# Recognition of a Crp-type helix-turn-helix protein by an antibody Fv

The target was an HTH crp-type domain-containing protein from Lachnospiraceae, and the binder was an antibody Fv. All structures and binding effects described here are computed estimates that await experimental testing.

Target sequence: MIEEKELDLFLTDNYKVLSLMNKPCYLVGGTYTSITQKEIADALGFNIMKANSIIKRLIEMGYVHAIEKHRGRYIVTEKAKAIIEKIER

Starting design: VH: EVQLVQSGAEVKKPGESLRISCKGSGYTPDVVQWEWVRQMPGKGLEWMGDIVPEIGLITYSPSFQGHVTISADKSISTAYLQWSSLKASDTAMYYCARNATYGLSGMAYWGQGTLVTVSS VL: DIVMTQTPLSLPVTPGEPASISCKSSQSLLNDDSGDNYLTWYLQKPGQSPQLLIYWASNRFSGVPDRFSGSGSGTDFTLKISRVEAEDVGVYYCQNSVSAPGTFGQGTKLEIK

Folding the sequences together gives this model.
């Protein structure tokens, strides 16, 4: 896994989605993020297909985990939080 | 390679307690979702519940709520299924399963099963 | 709870012939967050643990032969085997993967006649 690939992620719309999902206002009891893909799309001005594509990429790369059988519940992984903290310093 | 190894077969009497385990090895992502499935002799598969140890999320099928306890120890990649008081009707094969790695759905990895026999 | 109904429950097949298994759910399995149908298929071969065949209604899991295909949406789903082989014998299960509890169908026993 290469730093260049992760850097490209954080210079694009992918970072906007990840940063939104990490906001405390969506965090339920300090555990999981409760937000739908439609809510993400609306908040960022994306169409739903674009939001869906980005979220699937974030899941594939290990930055987000979708909780199966619990739609709209996600975990922003520790891997993702570490990168977000570096960028936002 | 991901492998799930369950604890050995058990022979118990009604009223006894029991905890069985499922230990994962191989590639382990930051977040894992474990599931337990019952198969009574000669019958189909029944979903019992799941756990996401990273966040302590536990969900039970209504059929098993209050009868079993699902838990995990993420430090040793192990999920548990526990009864405080076994019944003869708990005689079954019990499987643990784990969801696939990132970007996939479904129970991709299954343990070998633990046969629990409860008889008077 | 979503009730999953499989037909047929028993499916004797001549090797080399196609097989088709129906799974119907009492409620839609469309995950309206992702737009995918969260219907999962498993095979349990005699004496073995279940194994994943198909996820999201139509996606073959890694290593599953391409003679297996899944289709359907909403409440109606189908698993097809284009040419049955002896190693395909066992019990096939569909599962609701969209919501808890993740209920299974009753199973379809595929056997060589």
């Amino acid at each position: 896994m290469i730093e260049e690939k992760e850097l490209d992620l954080f210079l694009t719309d992918n970072y906007k989605v990840l940063s939104l999902m990490n906001k405390p206002c969506y965090l339920v009891g300090g555990t999981y993020t409760s937000i739908t893909q439609k809510e993400i799309a609306d908040a960022l001005g994306f169409n739903i297909m674009k939001a869906n594509s980005i979220i699937k990429r974030l899941i594939e790369m290990g930055y987000v985990h979708a909780i199966e059988k619990h739609r709209g519940r996600y975990i922003v992984t520790e891997k993702a939080k570490a990168i977000i903290e570096k960028i936002e310093r | 390679e991901v492998q799930l190894v369950q604890s050995g077969a058990e022979v118990k009497k009604p009223g006894e307690s029991l905890r069985i385990s499922c230990k994962g090895s191989g590639y382990t992502p930051d977040v894992v979702q474990w599931e337990w499935v019952r198969q009574m002799p000669g019958k189909g598969l029944e979903w019992m519940g799941d756990i996401v140890p990273e966040i302590g999320l536990i969900t039970y099928s209504p059929s098993f709520q209050g009868h079993v306890t699902i838990s995990a120890d993420k430090s040793i990649s192990t999920a548990y299924l526990q009864w405080s008081s076994l019944k003869a009707s708990d005689t079954a094969m019990y499987y643990c399963a784990r969801n696939a790695t990132y970007g996939l759905s479904g129970m991709a990895y299954w343990g070998q099963g633990t046969l629990v026999t409860v008889s008077s | 709870d979503i009730v999953m109904t499989q037909t047929p429950l028993s499916l004797p097949v001549t090797p080399g012939e196609p097989a088709s298994i129906s799974c119907k759910s009492s409620q839609s399995l469309l995950n309206d967050d992702s737009g995918d149908n969260y219907l999962t298929w498993y095979l349990q071969k005699p004496g073995q643990s279940p194994q994943l065949l198909i996820y999201w209604a139509s996606n073959r899991f890694s290593g599953v032969p391409d003679r297996f295909s899944g289709s359907g949406s909403g409440t109606d789903f189908t698993l097809k085997i284009s040419r049955v082989e002896a190693e395909d014998v066992g019990v096939y299960y569909c599962q609701n993967s969209v919501s808890a509890p993740g209920t299974f169908g009753q199973g379809t026993k595929l056997e060589i006649k």

Residues are numbered sequentially along each chain. In the starting model, heavy-chain Val31 and Ile55 rested against target Ile75 and its neighbors. Along an adjoining target loop, heavy-chain Gln33, Ser105 and Gly106 hydrogen-bonded to target Glu68, heavy-chain Glu35 formed a salt bridge with target Lys69, and heavy-chain Thr59 hydrogen-bonded to target His70. Light-chain Asp33 made hydrogen bonds to target Tyr74 and the backbone of target Gln37, while light-chain Ser34 and Asp36 met a target helix at Asn52 and Lys56.

Each step was compared with the baseline, the best design up to that point.

## Step 1: Light-chain Asp33Phe

Light-chain Asp33Phe was predicted to weaken binding greatly. The variant could not be placed reliably on the target. A phenyl ring cannot make the side-chain hydrogen bonds of this CDR-L1 aspartate, and its bulk probably fitted poorly beside target Thr36 and Gln37.

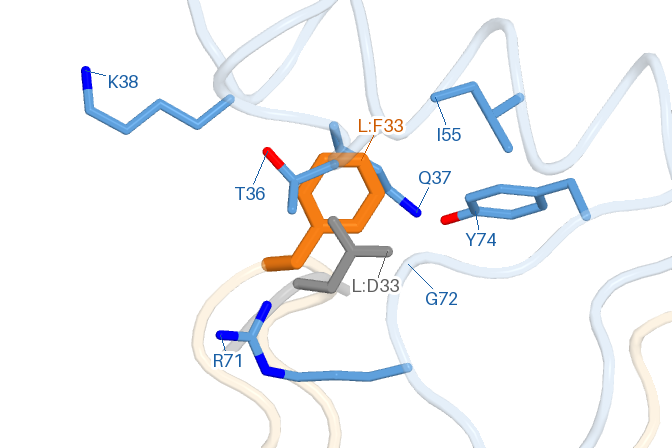
Light-chain Asp33Phe is overlaid on the earlier pose, with the old side chain gray, the new one orange, and target residues including Thr36, Gln37 and Tyr74 blue. Only one of the repeated predictions is pictured each time, with dashes for its possible hydrogen bonds; a bond that most other predictions lack is treated as absent in the text.

## Step 2: Light-chain Asp33Tyr + Ser99Ile

Predicted affinity decreased sharply with light-chain Asp33Tyr + Ser99Ile, and the starting design remained the baseline. Again no dependable pose emerged. Tyrosine's hydroxyl may have been a poor replacement for a compact carboxylate, although the CDR-L3 substitution near target Lys69 could also have contributed.

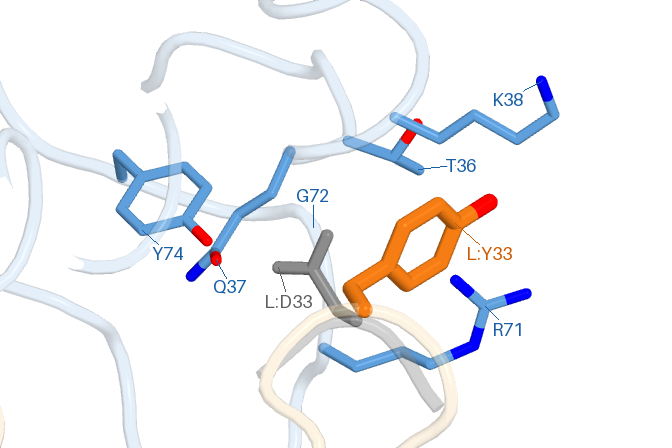
Light-chain Asp33Tyr is superimposed on the earlier pose beside target Thr36, Gln37 and Tyr74.

## Step 3: Light-chain Trp56Phe + Ser99Gly

Light-chain Trp56Phe + Ser99Gly was predicted to improve binding and became the baseline. In CDR-L2, the smaller ring gave up tryptophan's contact with target Lys56, while in CDR-L3 glycine, like serine, only grazed target Lys69. Light-chain Ser97 and Ala100 now packed against that lysine, and the alanine lost its backbone hydrogen bond to it. Glycine may have let the loop settle differently, but neither substitution was tested alone.

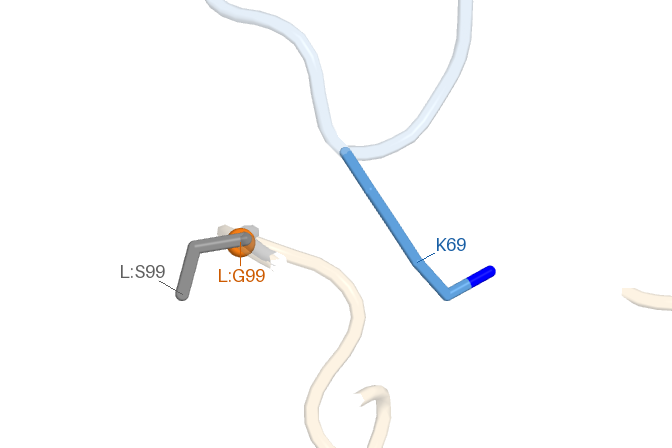
Light-chain Ser99Gly is shown beside target Lys69.

## Step 4: Heavy-chain Tyr102Met + light-chain Asp33Trp

With heavy-chain Tyr102Met + light-chain Asp33Trp, predicted binding was greatly reduced. The pose shifted, and the CDR-H3 methionine lay against target His65, Ile67 and Ile75, whereas tyrosine had met Glu60 and Gly62. Tryptophan kept a hydrogen bond to target Tyr74 but lost aspartate's hold on target Gln37, and the heavy chain lost some contact with target Glu68. The large indole may have displaced the antibody, though methionine could share responsibility.

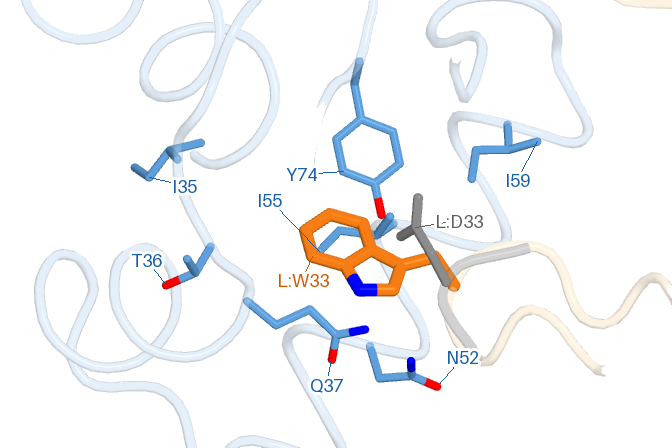
Light-chain Asp33Trp appears near target Gln37, Asn52 and Tyr74, with the old binder laid onto the new pose.

## Step 5: Heavy-chain Asn99Asp + Gly103Ala + Ser105Gly + Gly106Asn

Heavy-chain Asn99Asp + Gly103Ala + Ser105Gly + Gly106Asn was predicted to be very harmful. Within CDR-H3, Asp99 brought a negative charge close to target Glu68, Gly105 could bond to that glutamate only through its backbone, and Asn106 lost glycine's backbone hydrogen bond to it. The new alanine made no lasting contact. Charge repulsion and poorer hydrogen bonding plausibly outweighed new packing between heavy-chain Leu104 and target Ile59.

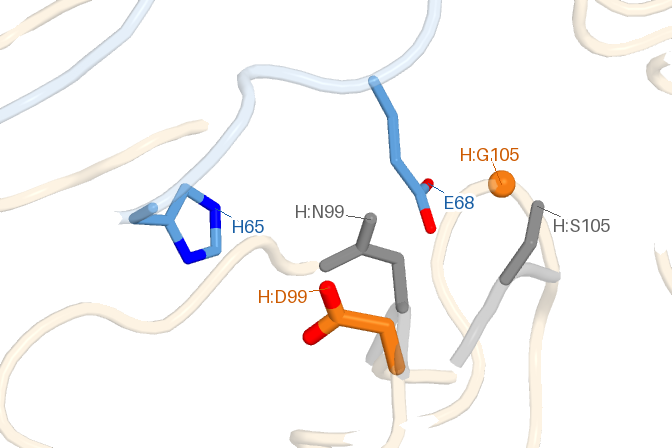
Heavy-chain Asn99Asp + Ser105Gly is shown with target His65 and Glu68.

## Step 6: Light-chain Ser97Tyr

Predicted affinity increased with light-chain Ser97Tyr, which was carried forward. The CDR-L3 serine had contacted only target Lys69, whereas tyrosine lay against both Glu68 and Lys69. Light-chain Ala100 lost its packing against the lysine, but heavy-chain Glu35 was no longer close to the like-charged target Glu68. The broad ring probably offered a good surface for the aliphatic portions of the two charged target side chains.

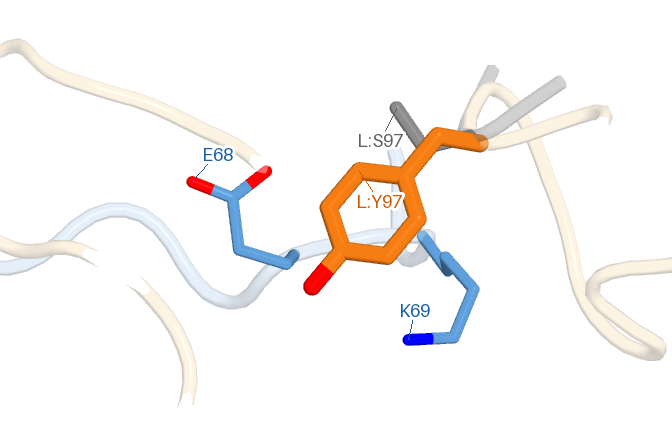
Light-chain Ser97Tyr is shown with target Glu68 and Lys69.

## Step 7: Heavy-chain Val31Pro + Gly103Leu

Heavy-chain Val31Pro + Gly103Leu was predicted to impair binding severely, and the resulting pose was uncertain. The CDR-H1 valine had rested on target His65 and Ile75, and the CDR-H3 glycine had skimmed target Ile59 and Glu60. Both substitutions restrict backbone freedom, so either might have reshaped its loop.

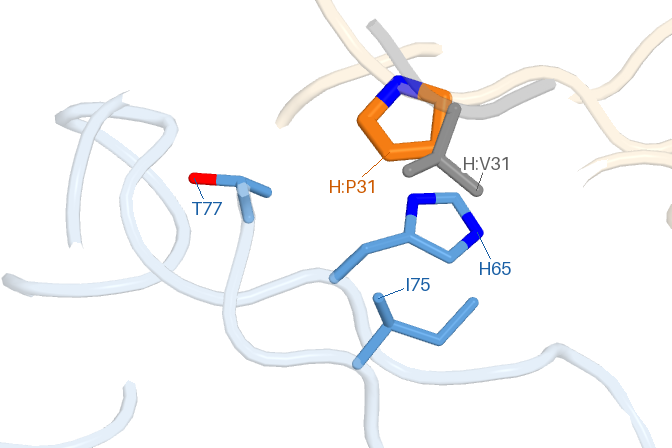
Heavy-chain Val31Pro is overlaid on the earlier pose near target His65, Ile75 and Thr77.

## Step 8: Heavy-chain Val31Pro

Alone, heavy-chain Val31Pro greatly reduced predicted binding. Proline made only glancing contact with target His65 and Ile75, and heavy-chain Leu57 came away from target Ile67. Looser packing across this largely nonpolar patch was the likely cost in this baseline.

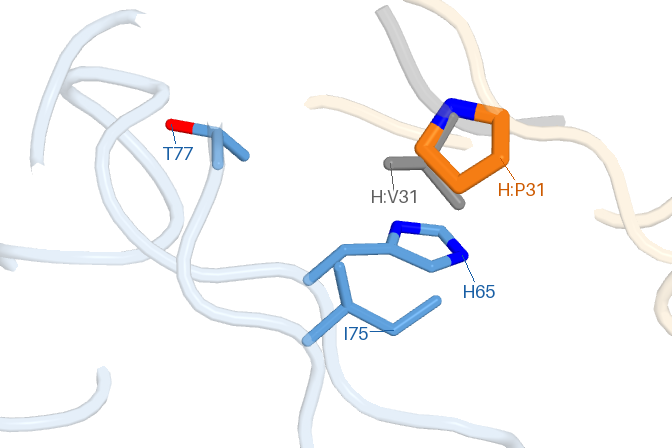
Heavy-chain Val31Pro is shown with target His65, Ile75 and Thr77.

## Step 9: Heavy-chain Gly103Leu

The other half of the pair, heavy-chain Gly103Leu, was predicted to weaken binding. Leucine reached target Lys56 and Ile59, but heavy-chain Tyr102 left target Glu60 and Gly62, and heavy-chain Ser105 lost its hydrogen bond to target Glu68. The added packing apparently came at the expense of the rest of CDR-H3.

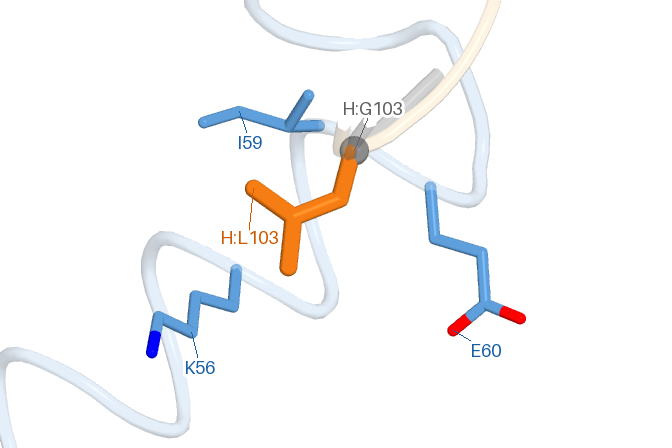
Heavy-chain Gly103Leu appears beside target Lys56, Ile59 and Glu60.

## Step 10: Heavy-chain Ile55Asp + Tyr102Lys + light-chain Asp33Ser + Gly99Arg

Heavy-chain Ile55Asp + Tyr102Lys + light-chain Asp33Ser + Gly99Arg brought a steep decrease in predicted affinity. No trustworthy pose was available to apportion the loss. Possible causes included a carboxylate where the CDR-H2 isoleucine had covered target Thr31, Tyr32 and Ile75, an arginine near positively charged target Lys69, and a serine too short to preserve the CDR-L1 hydrogen bonds.

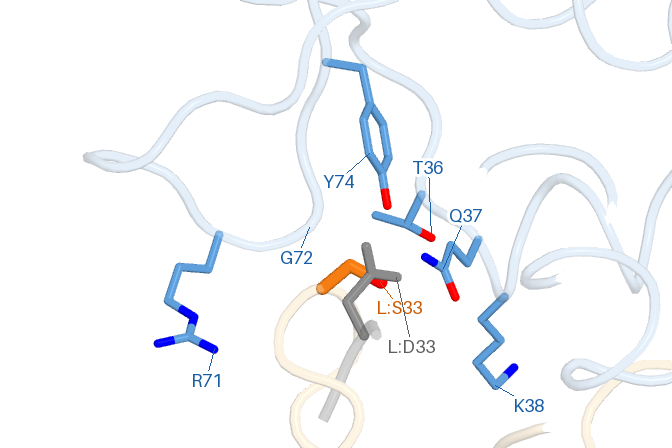
Light-chain Asp33Ser is shown with target Thr36, Gln37, Arg71 and Tyr74.

## Step 11: Heavy-chain Leu104Val

Predicted binding was greatly reduced by heavy-chain Leu104Val. Both side chains merely brushed target Glu68, so their direct contacts did not explain the result. Elsewhere, heavy-chain Leu57 and Tyr102 lost packing with target Ile67 and Glu60, respectively, suggesting that the beta-branched valine altered the shape of CDR-H3.

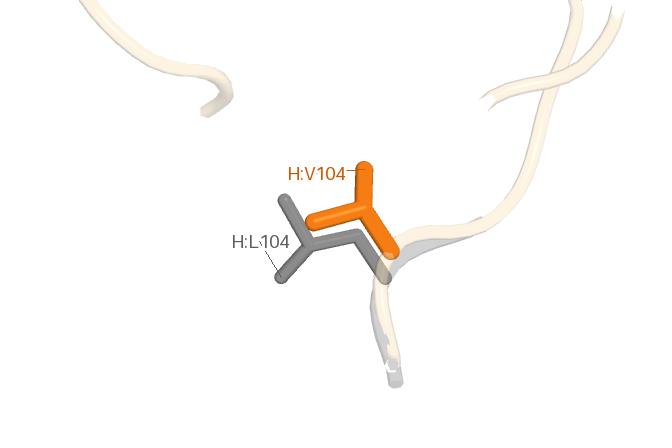
Heavy-chain Leu104Val is shown with no target residue near enough to be drawn.

## Step 12: Heavy-chain Glu35Trp + Thr59Glu

Heavy-chain Glu35Trp + Thr59Glu was predicted to be strongly harmful, leaving the antibody's placement unresolved. Tryptophan removed the charge that had paired with target Lys69, and glutamate replaced the CDR-H2 threonine that had packed against and hydrogen-bonded to target His70. Either substitution could have loosened the hold on this loop.

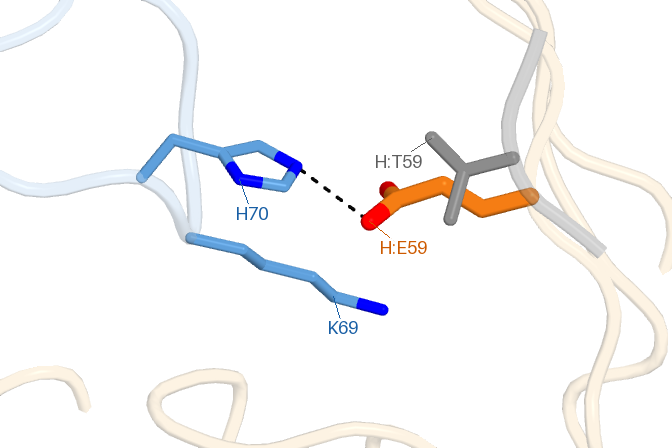
Heavy-chain Thr59Glu appears with target Lys69 and His70.

## Step 13: Heavy-chain Asn99Thr + light-chain Asp33Glu

Predicted affinity decreased with heavy-chain Asn99Thr + light-chain Asp33Glu. Threonine gained packing against target Glu68. Glutamate kept the hydrogen bond to the backbone of target Gln37 but lost the contacts with target Tyr74 and Arg71, and the CDR-L1 backbone bonds to the target helix rearranged. This suggested that length mattered as well as charge, although threonine's effect was not isolated.

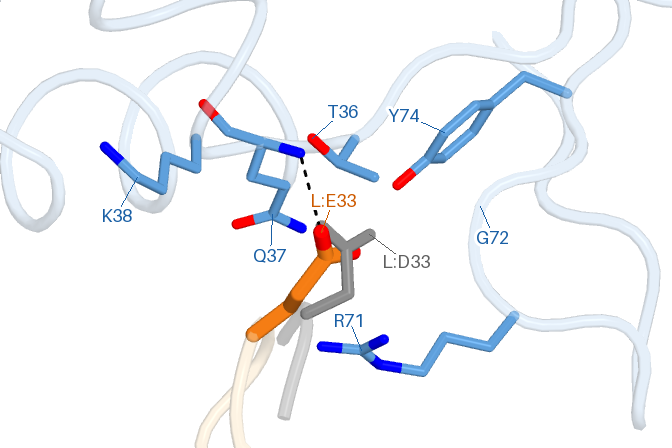
Light-chain Asp33Glu is shown among target Thr36, Gln37, Arg71 and Tyr74.

## Step 14: Heavy-chain Val31Arg + light-chain Ser34Arg

Heavy-chain Val31Arg + light-chain Ser34Arg was predicted to weaken binding markedly, and no reliable pose was found. Valine had packed against target His65 and Ile75, and the serine backbone had bonded to target Asn52. Long cationic side chains may have suited neither the nonpolar patch nor the neighborhood of target Lys56.

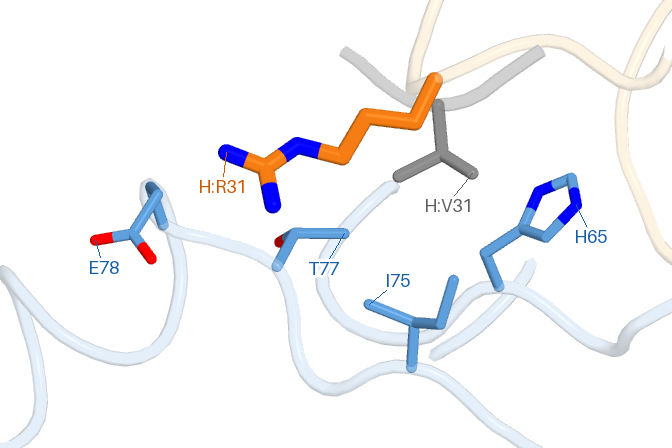
Heavy-chain Val31Arg is superimposed on the earlier pose beside target His65, Ile75, Thr77 and Glu78.

## Step 15: Light-chain Tyr97Asp

Light-chain Tyr97Asp was predicted to impair binding, so the design from step 6 remained the baseline. Aspartate exchanged the ring's packing for a salt bridge to target Lys69, but also sat near the like-charged target Glu68. Heavy-chain Asp50 lost its own bridge to the lysine, and heavy-chain Ser105 lost its bond to the glutamate. The new ion pair thus seemed to replace an existing one while adding repulsion.

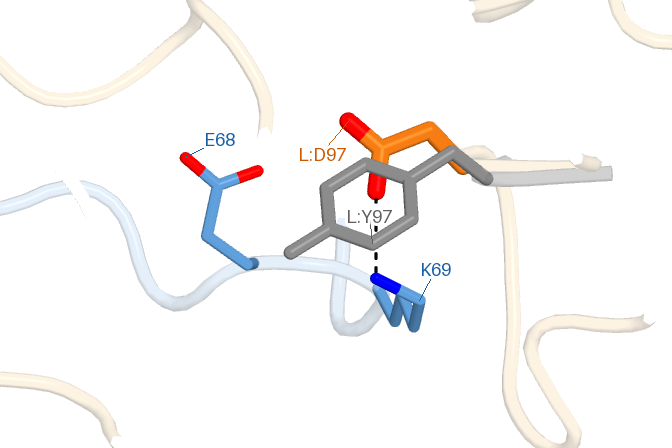
Light-chain Tyr97Asp is shown beside target Glu68 and Lys69.

## Step 16: Heavy-chain Val31Pro + Ile55Val + light-chain Ser34Met + Gly35Leu

Heavy-chain Val31Pro + Ile55Val + light-chain Ser34Met + Gly35Leu was predicted to strengthen binding and became the baseline. In CDR-L1, methionine kept the backbone hydrogen bond to target Asn52, added one to target Lys56, and packed against target Lys56 and Tyr74. Leucine covered target Met49 and Asn52, whereas glycine had made no steady contact.

Heavy-chain Val55 preserved isoleucine's contacts, and heavy-chain Pro31 now sat against target His65 and Ile75, unlike in step 8. The added nonpolar contact along the helix plausibly helped, but no single substitution could be credited.

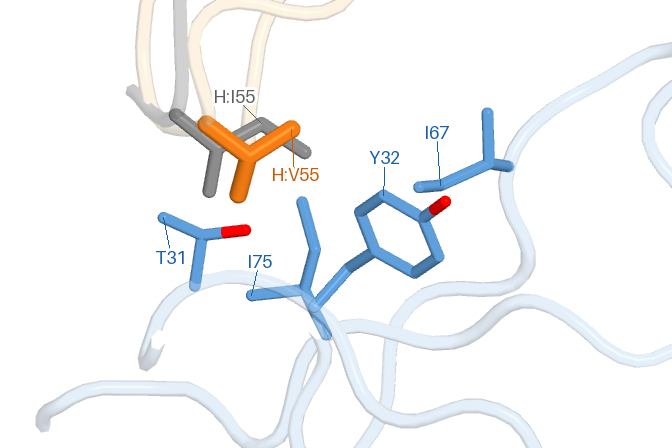
Heavy-chain Ile55Val is shown with target Thr31, Tyr32, Ile67 and Ile75.

## The resulting design and what the target favors

The best design came from step 16, with predicted binding greatly improved over the start. It carried heavy-chain Val31Pro + Ile55Val and light-chain Ser34Met + Gly35Leu + Trp56Phe + Ser97Tyr + Ser99Gly, and its interface was modelled with confidence.

Final design: VH: EVQLVQSGAEVKKPGESLRISCKGSGYTPDPVQWEWVRQMPGKGLEWMGDIVPEVGLITYSPSFQGHVTISADKSISTAYLQWSSLKASDTAMYYCARNATYGLSGMAYWGQGTLVTVSS VL: DIVMTQTPLSLPVTPGEPASISCKSSQSLLNDDMLDNYLTWYLQKPGQSPQLLIYFASNRFSGVPDRFSGSGSGTDFTLKISRVEAEDVGVYYCQNYVGAPGTFGQGTKLEIK

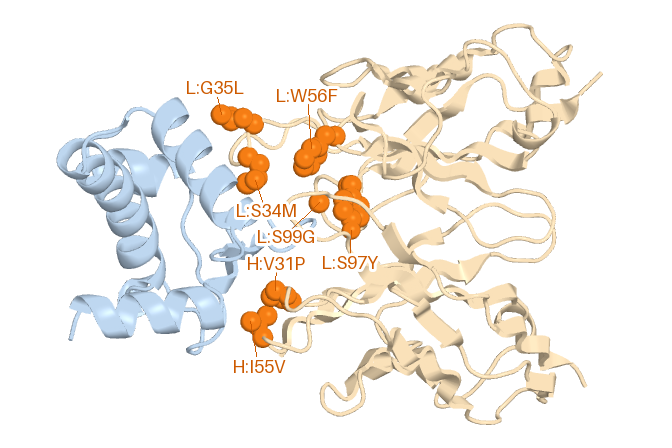
The whole final complex shows the target in pale blue and the binder in pale orange, with side chains that differ from the start as orange spheres.

The predictions favored two polar anchors. One was light-chain Asp33, a short carboxylate bonded to target Gln37 and Tyr74; every variant that replaced it fared worse, although only phenylalanine was tested alone. The other surrounded the target loop from Glu68 to His70, where heavy-chain Glu35 and Asp50 supplied negative charges, heavy-chain Gln33, Thr59 and Ser105 supplied hydrogen bonds, and light-chain Tyr97 supplied an aromatic face. Light-chain Asp32 and Asp36 added salt bridges to target Arg71 and Lys56.

Around these anchors, the predictions favored nonpolar side chains: compact ones at heavy-chain positions 31 and 55 against target Ile75, leucine at heavy-chain position 57, and methionine and leucine at light-chain positions 34 and 35 against the helix. Proline at heavy-chain position 31 was favored only alongside the other substitutions of step 16. The models argued against aromatic rings at light-chain position 33, extra acidic groups near target Glu68, charges on the patch around target Ile75, and the tested substitutions in CDR-H3, even at residues that scarcely met the target.